The target is a rhodanese domain-containing protein from Candidatus Thorarchaeota.

Target sequence: MVDGSNLAYHLAPSGIPRVRNLIVGYQSLTKAGYRVITVISAALSHNIDQPDVLQGLIDRGQVIKAESGTNDDLTIIRIAQRDNADIVSNDRFLEWRDRYPWLESRLKRYRMTPSGLILSRSLGVQQKR

Starting binder sequence: MSKAERLLARIERLRPLVLPHLRGGWDYYRKMALNAEDDREADELTREFDMFERQVRREAAAQ

Predicted structure:
Amino acid sequence: MVDGSNLAYHLAPSGIPRVRNLIVGYQSLTKAGYRVITVISAALSHNIDQPDVLQGLIDRGQVIKAESGTNDDLTIIRIAQRDNADIVSNDRFLEWRDRYPWLESRLKRYRMTPSGLILSRSLGVQQKR
Amino acid sequence: MSKAERLLARIERLRPLVLPHLRGGWDYYRKMALNAEDDREADELTREFDMFERQVRREAAAQ
């Protein structure tokens, strides 16, 4: 599972989030054998560089939008817990670790490269789905 | 002060100039500065933040 708001802002010039990051991340992780779902904040759909492309990803079920007024970190944590899934993000979720200690073994950091997204570090031993 | 702490101070000082549509980007840099593990990550983040800060100041000046 991908923290889509974290990924969309990664290396984004001028602070405008990029839908391309979501597409590249999905493609890279699918090629690596993962079953991928991406979660975004409701605010991201208003700030993203190509909103119509993002809507297409939502319509195809590649992206789930968190409800307005909800904490998107908590939405990510709840979905990952329900599905026993890894979380792909460069956010360490420090404020949530006491309540959800399993986060450390499920968090996977990433790098964006010219050839795509690669997972650069795991906080624990993980098994692909 | 660590490099990440100095960067966080810059990010916090910028907040009054941040227009609503840039708040998501500001929140992102604030969170990433808090999460930086070492000086290399802080340096990389600083270079990206320099570009974001220019955008914030450019738009604030256009108001």
């Amino acid at each position: 599972m991908v923290d889509g708001s974290n990924l969309a802002y990664h290396l984004a010039p001028s602070g405008i989030p990029r839908v391309r990051n979501l597409i590249v991340g999905y493609q890279s992780l699918t090629k690596a054998g993962y079953r991928v779902i991406t979660v975004i904040s409701a605010a991201l759909s208003h700030n993203i560089d190509q909103p119509d492309v993002l809507q297409g990803l939502i319509d195809r079920g590649q992206v789930i939008k968190a409800e307005s007024g909800t904490n998107d970190d908590l939405t990510i944590i709840r979905i990952a817990q329900r599905d026993n899934a890894d979380i792909v993000s460069n956010d360490r979720f420090l404020e949530w670790r006491d309540r959800y200690p399993w986060l450390e073994s499920r968090l996977k950091r990433y790098r964006m490269t010219p050839s795509g997204l690669i997972l650069s570090r795991s906080l624990g031993v993980q098994q692909k789905r | 002060m660590s490099k990440a702490e100095r960067l966080l101070a810059r990010i916090e000082r910028l907040r009054p100039l941040v227009l609503p549509h840039l708040r998501g980007g500001w929140d992102y840099y604030r969170k990433m500065a808090l999460n930086a593990e070492d000086d290399r990550e802080a340096d990389e983040l600083t270079r990206e933040f320099d570009m974001f800060e220019r955008q914030v100041r450019r738009e604030a000046a256009a108001q």

Every structure and binding outcome here comes from computation, with nothing measured in the lab.

## Variant 1: G25T

Problem: Binder G25, in helix 2, only grazes target Y9 and G15. What does G25T do?

Solution: Predicted affinity falls, and the binder has no reliable placement. A branched side chain may not fit where glycine lets the helix approach closely.

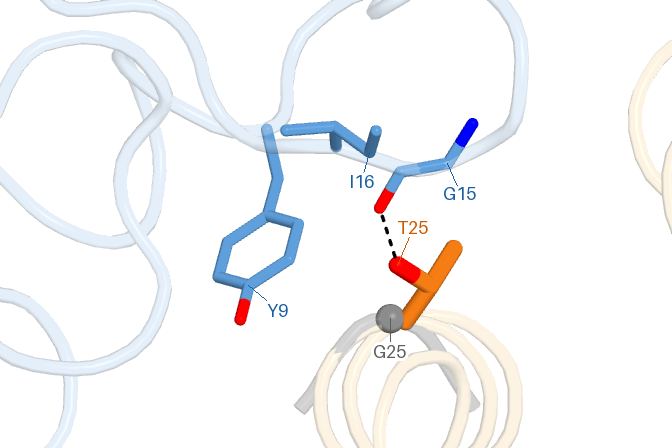
G25T near target Y9, G15 and I16, with the old side chain gray, the new one orange and target residues blue. Throughout, dashed lines are the polar contacts of just the one model drawn; the description keeps to bonds found in a majority of the models.

## Variant 2: G25T and F52V

Problem: Binder F52, in helix 3, rests on target G15. What if F52V accompanies G25T?

Solution: The pair scores below the starting design, again with an uncertain pose. Valine offers less surface than phenylalanine, but G25T alone could explain the drop.

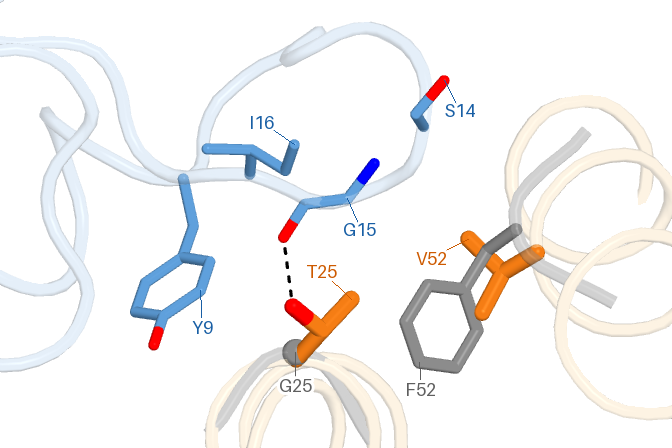
G25T and F52V with target Y9, S14, G15 and I16.

## Variant 3: G24P, E48S and M51E

Problem: Binder G24 brushes target Y9, while E48 and M51 in helix 3 lie against target L11 and P13. How do G24P, E48S and M51E fare together?

Solution: The modelled interaction gets stronger, making this the working design. P24 lightly touches target Y9 and N47, S48 retains L11, and E51 skims P13 and S14. Binder Y28 gains contact with target H10, and Y28 and Y29 hydrogen-bond to the backbone of target L11 and A12, respectively. Helix 2 may sit better, though no single mutation can be credited.

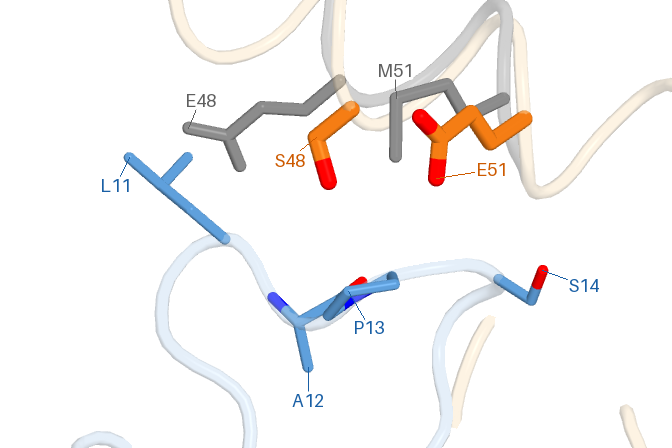
E48S and M51E beside target L11 through S14.

## Variant 4: L45F

Problem: Binder L45, in helix 3, makes marginal contact with target L11. What happens with L45F?

Solution: The variant is predicted to bind more weakly, and its position is uncertain. The ring may crowd the interface or the binder's own helices.

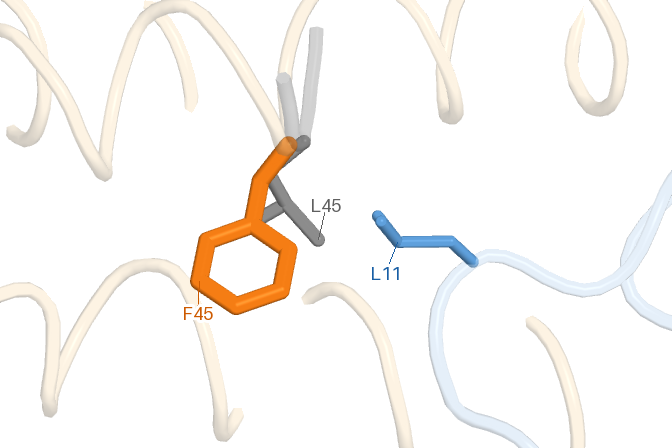
L45F near target L11.

## Variant 5: M32F

Problem: Binder M32, in helix 2, leans on target N90 and D91. What does M32F change?

Solution: Predicted affinity rises, and the working design takes F32. The ring meets target Y9 and H10, probably better partners for it than the polar N90 and D91. Binder Y28 trades its H10 contact and L11 hydrogen bond for contact with target S5. Binder L34 gains a backbone hydrogen bond to target R92, and N35 picks up packing against target D91 as K31 loses it.

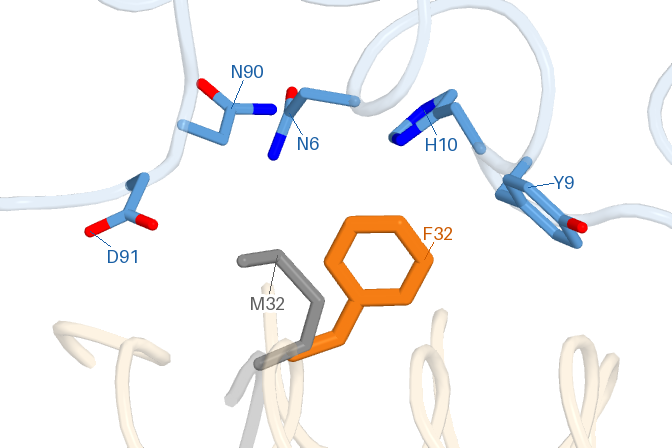
M32F among target N6, Y9, H10, N90 and D91.

## Variant 6: Y29D

Problem: Binder Y29, in helix 2, hydrogen-bonds to the backbone of target A12. What is the effect of Y29D?

Solution: It is predicted to be strongly deleterious, leaving no dependable pose. Aspartate is probably too short for that bond, and its charge may be costly to bury.

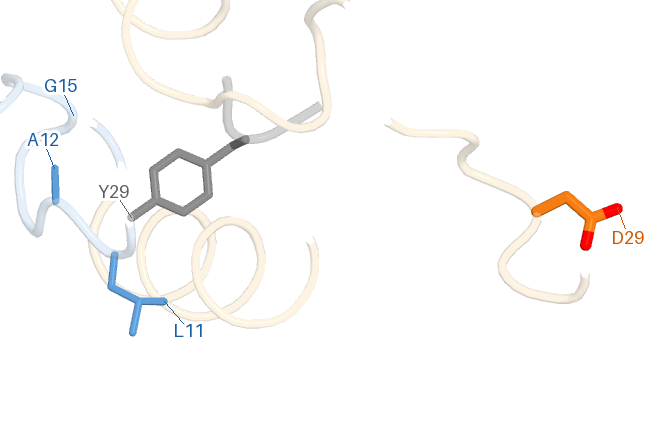
Y29D laid onto the earlier pose, near target L11, A12 and G15.

## Variant 7: A36I

Problem: Binder A36, in the loop between helices 2 and 3, has no consistent target contact. Does A36I matter?

Solution: It scores above the working design and is kept. I36 only brushes target R92, while binder F32 adds contact with target N6. These small changes do not clearly explain the gain.

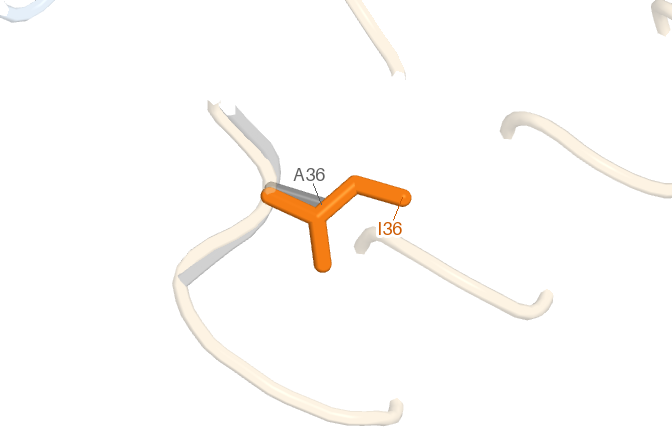
A36I, with no target residue close enough to draw.

## Variant 8: S48F and Q55R

Problem: In helix 3, binder S48 touches target L11 and Q55 grazes target S14. What follows from S48F with Q55R?

Solution: The pair is predicted to bind more tightly, and both mutations carry forward. F48 lies against L11, and R55 settles onto S14. Binder N35 gains packing with target R92, while binder R40 loses its packing with target R111. A ring plausibly suits the hydrophobic leucine, and arginine has more reach, but their contributions cannot be separated.

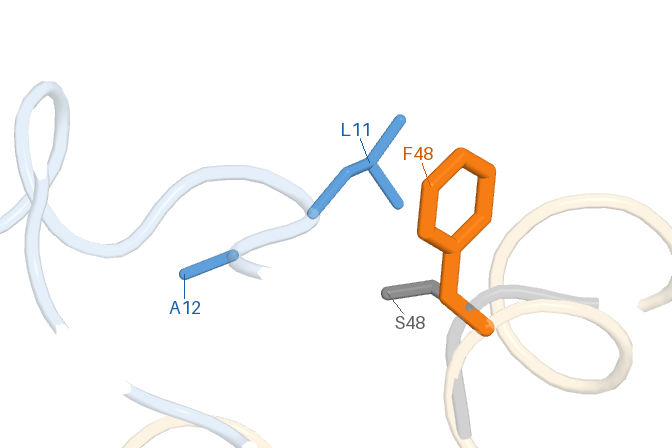
S48F beside target L11 and A12.

## Variant 9: I36Y, R40Q and E41Q

Problem: Binder I36 now has no lasting target contact. In helix 3, R40 sits near the like-charged target R111, and E41 forms a salt bridge with target R109. What do I36Y, R40Q and E41Q do?

Solution: Predicted affinity falls sharply, and the pose becomes unreliable. Losing the salt bridge may outweigh any relief from repulsion, although the tyrosine could also contribute.

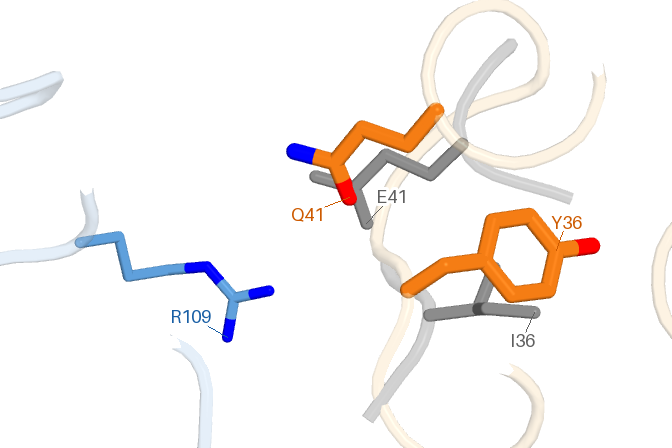
E41Q and I36Y with target R109.

## Variant 10: Y28V

Problem: Binder Y28, in helix 2, covers target S5 and Y9. How does Y28V compare?

Solution: The modelled interaction gets much weaker. V28 retains Y9 but loses S5, despite new contacts from binder P24 to target A43 and binder F48 to target A12 and P13. Valine likely fills too little of the ring's space.

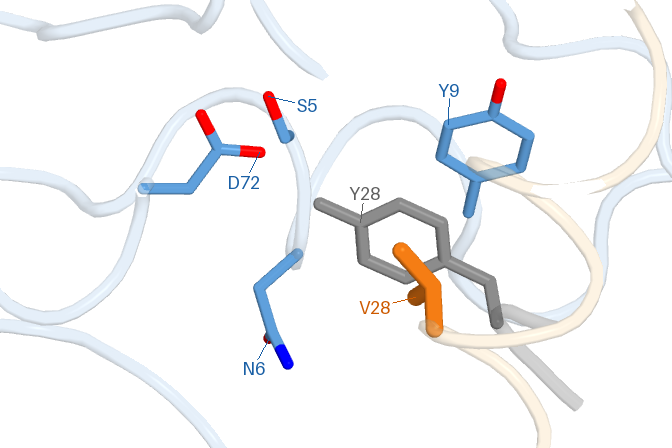
Y28V with target S5, N6, Y9 and D72.

## Variant 11: E41L

Problem: Binder E41 pairs with target R109. What does E41L do by itself?

Solution: This variant scores far below the working design and cannot be placed confidently. Leucine cannot form the salt bridge, suggesting that this charge pair helps anchor the binder.

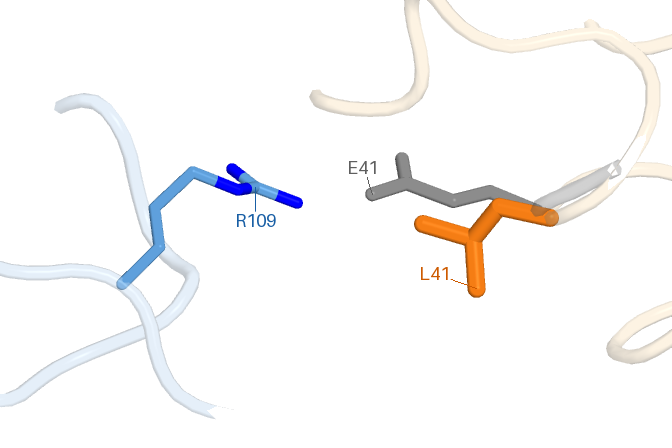
E41L laid onto the earlier pose, near target R109.

## Variant 12: F32H and F48W

Problem: Binder F32 contacts target N6, Y9 and H10, and F48 contacts target L11. What about F32H with F48W?

Solution: Together they are predicted to be highly deleterious, with no trustworthy pose. Histidine may be too polar or tryptophan too bulky; either could be responsible.

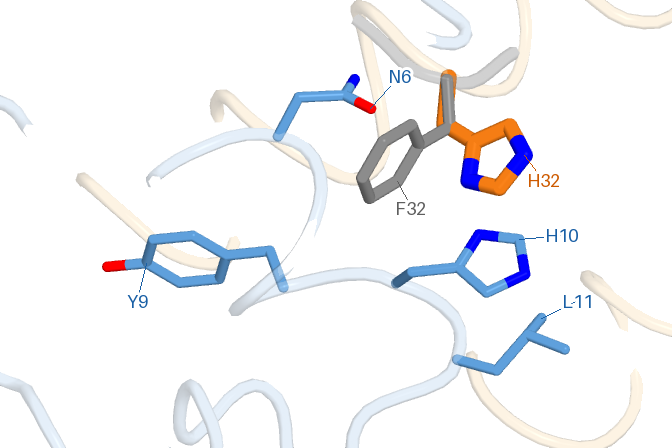
F32H near target N6, Y9, H10 and L11.

## Variant 13: L22E

Problem: Binder L22, in helix 2, just reaches target S14. What does L22E bring?

Solution: The variant is predicted to bind far more weakly. E22 makes no persistent target contact, and binder F48 gains target P13. The contacts explain little; perhaps leucine supports the binder's own fold.

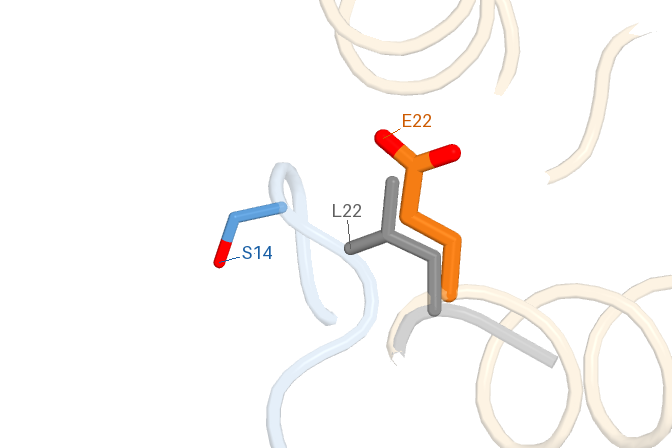
L22E near target S14.

## Variant 14: N35Q, E37D and E41Y

Problem: Binder N35, in helix 2, touches target D91 and R92, hydrogen-bonding to R92's backbone and side chain. Binder loop residue E37 joins E41 in salt-bridging target R109. How do N35Q, E37D and E41Y fare?

Solution: Predicted affinity falls steeply, and the binding mode is uncertain. Position 41 loses its charge, and altered lengths at 35 and 37 may misalign their polar groups. The individual effects are unresolved.

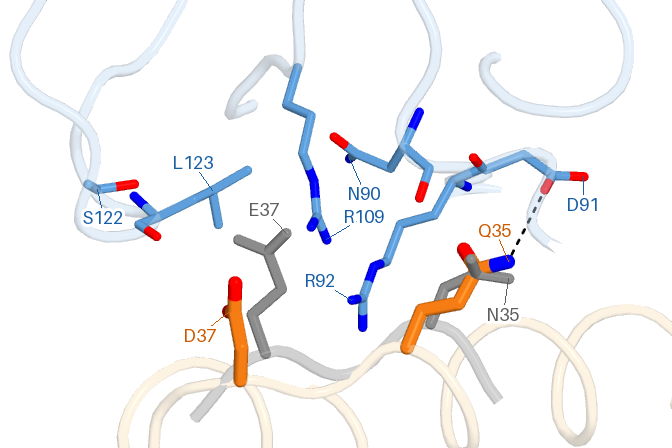
N35Q and E37D with target residues including D91, R92 and R109.

## Variant 15: E51Y

Problem: Binder E51 now hydrogen-bonds to both the backbone and side chain of target S14. What does E51Y do?

Solution: The modelled interaction gets weaker. Y51 and binder F48 rest against target P13, while binder F52 and R55 hydrogen-bond to the backbone of target P13 and S14, respectively. These additions apparently do not replace glutamate's bonds.

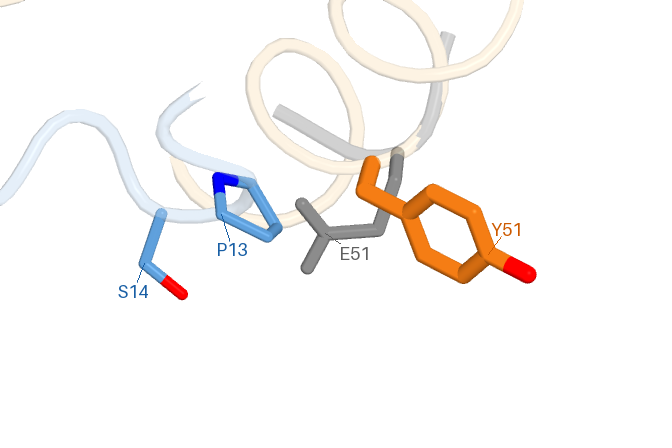
E51Y beside target P13 and S14.

## Variant 16: Y29F, K31R and E41D

Problem: Binder Y29 bonds to target A12's backbone, K31 in helix 2 salt-bridges target D73 and D91, and E41 pairs with target R109. What happens with Y29F, K31R and E41D?

Solution: The combination scores far below the working design. F29, lacking the hydroxyl, only grazes target A12 and G15, and R31 merely skirts target D72, D73 and D91. D41 switches to target R111, and binder R55 gains a hydrogen bond to target S14's backbone. Exact geometry seems to matter even in conservative swaps, though none is isolated here.

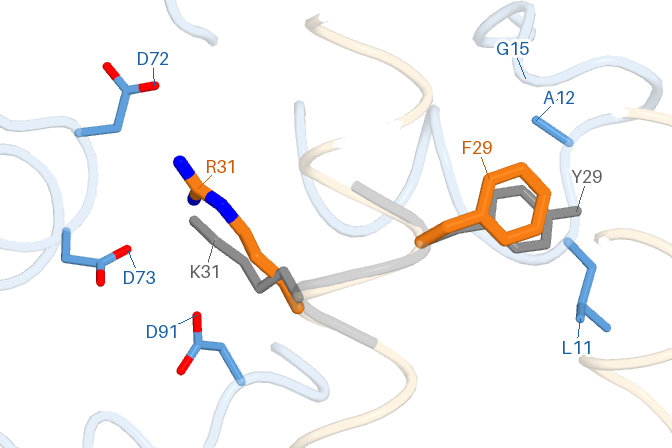
Y29F and K31R with target residues including A12, G15, D73 and D91.

## What the target wants

The best design is variant 8, which scores far above the start and has a confidently predicted interface. It carries G24P, M32F, A36I, E48F, M51E and Q55R.

Final binder sequence: MSKAERLLARIERLRPLVLPHLRPGWDYYRKFALNIEDDREADELTRFFDEFERRVRREAAAQ

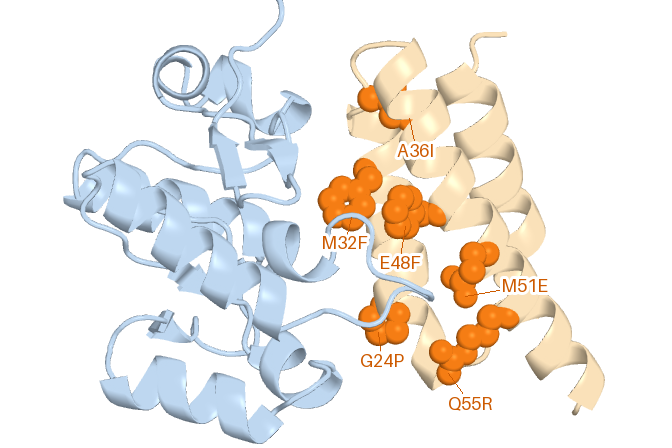
The final complex, with the target pale blue, the binder pale orange and changed side chains as orange spheres.

The predictions favor aromatic binder residues Y28 and F32 around target Y9, with Y29 reaching target A12's backbone. Along target L11 through G15, they favor binder F48, E51, F52 and R55, a mix of rings and long polar side chains, though only E51 is tested alone.

The preferred polar contacts are binder K31 with target D73 and D91, binder N35 with target R92, and binder E37 and E41 with target R109. Of these, E41 has the most direct support.

Finally, the predictions favor keeping binder L22, G25, I36 and L45 despite their sparse contacts. They argue against added bulk at 25 or 45, a negative charge at 22 or 29, a small side chain at 28, and loss of the glutamate at 41.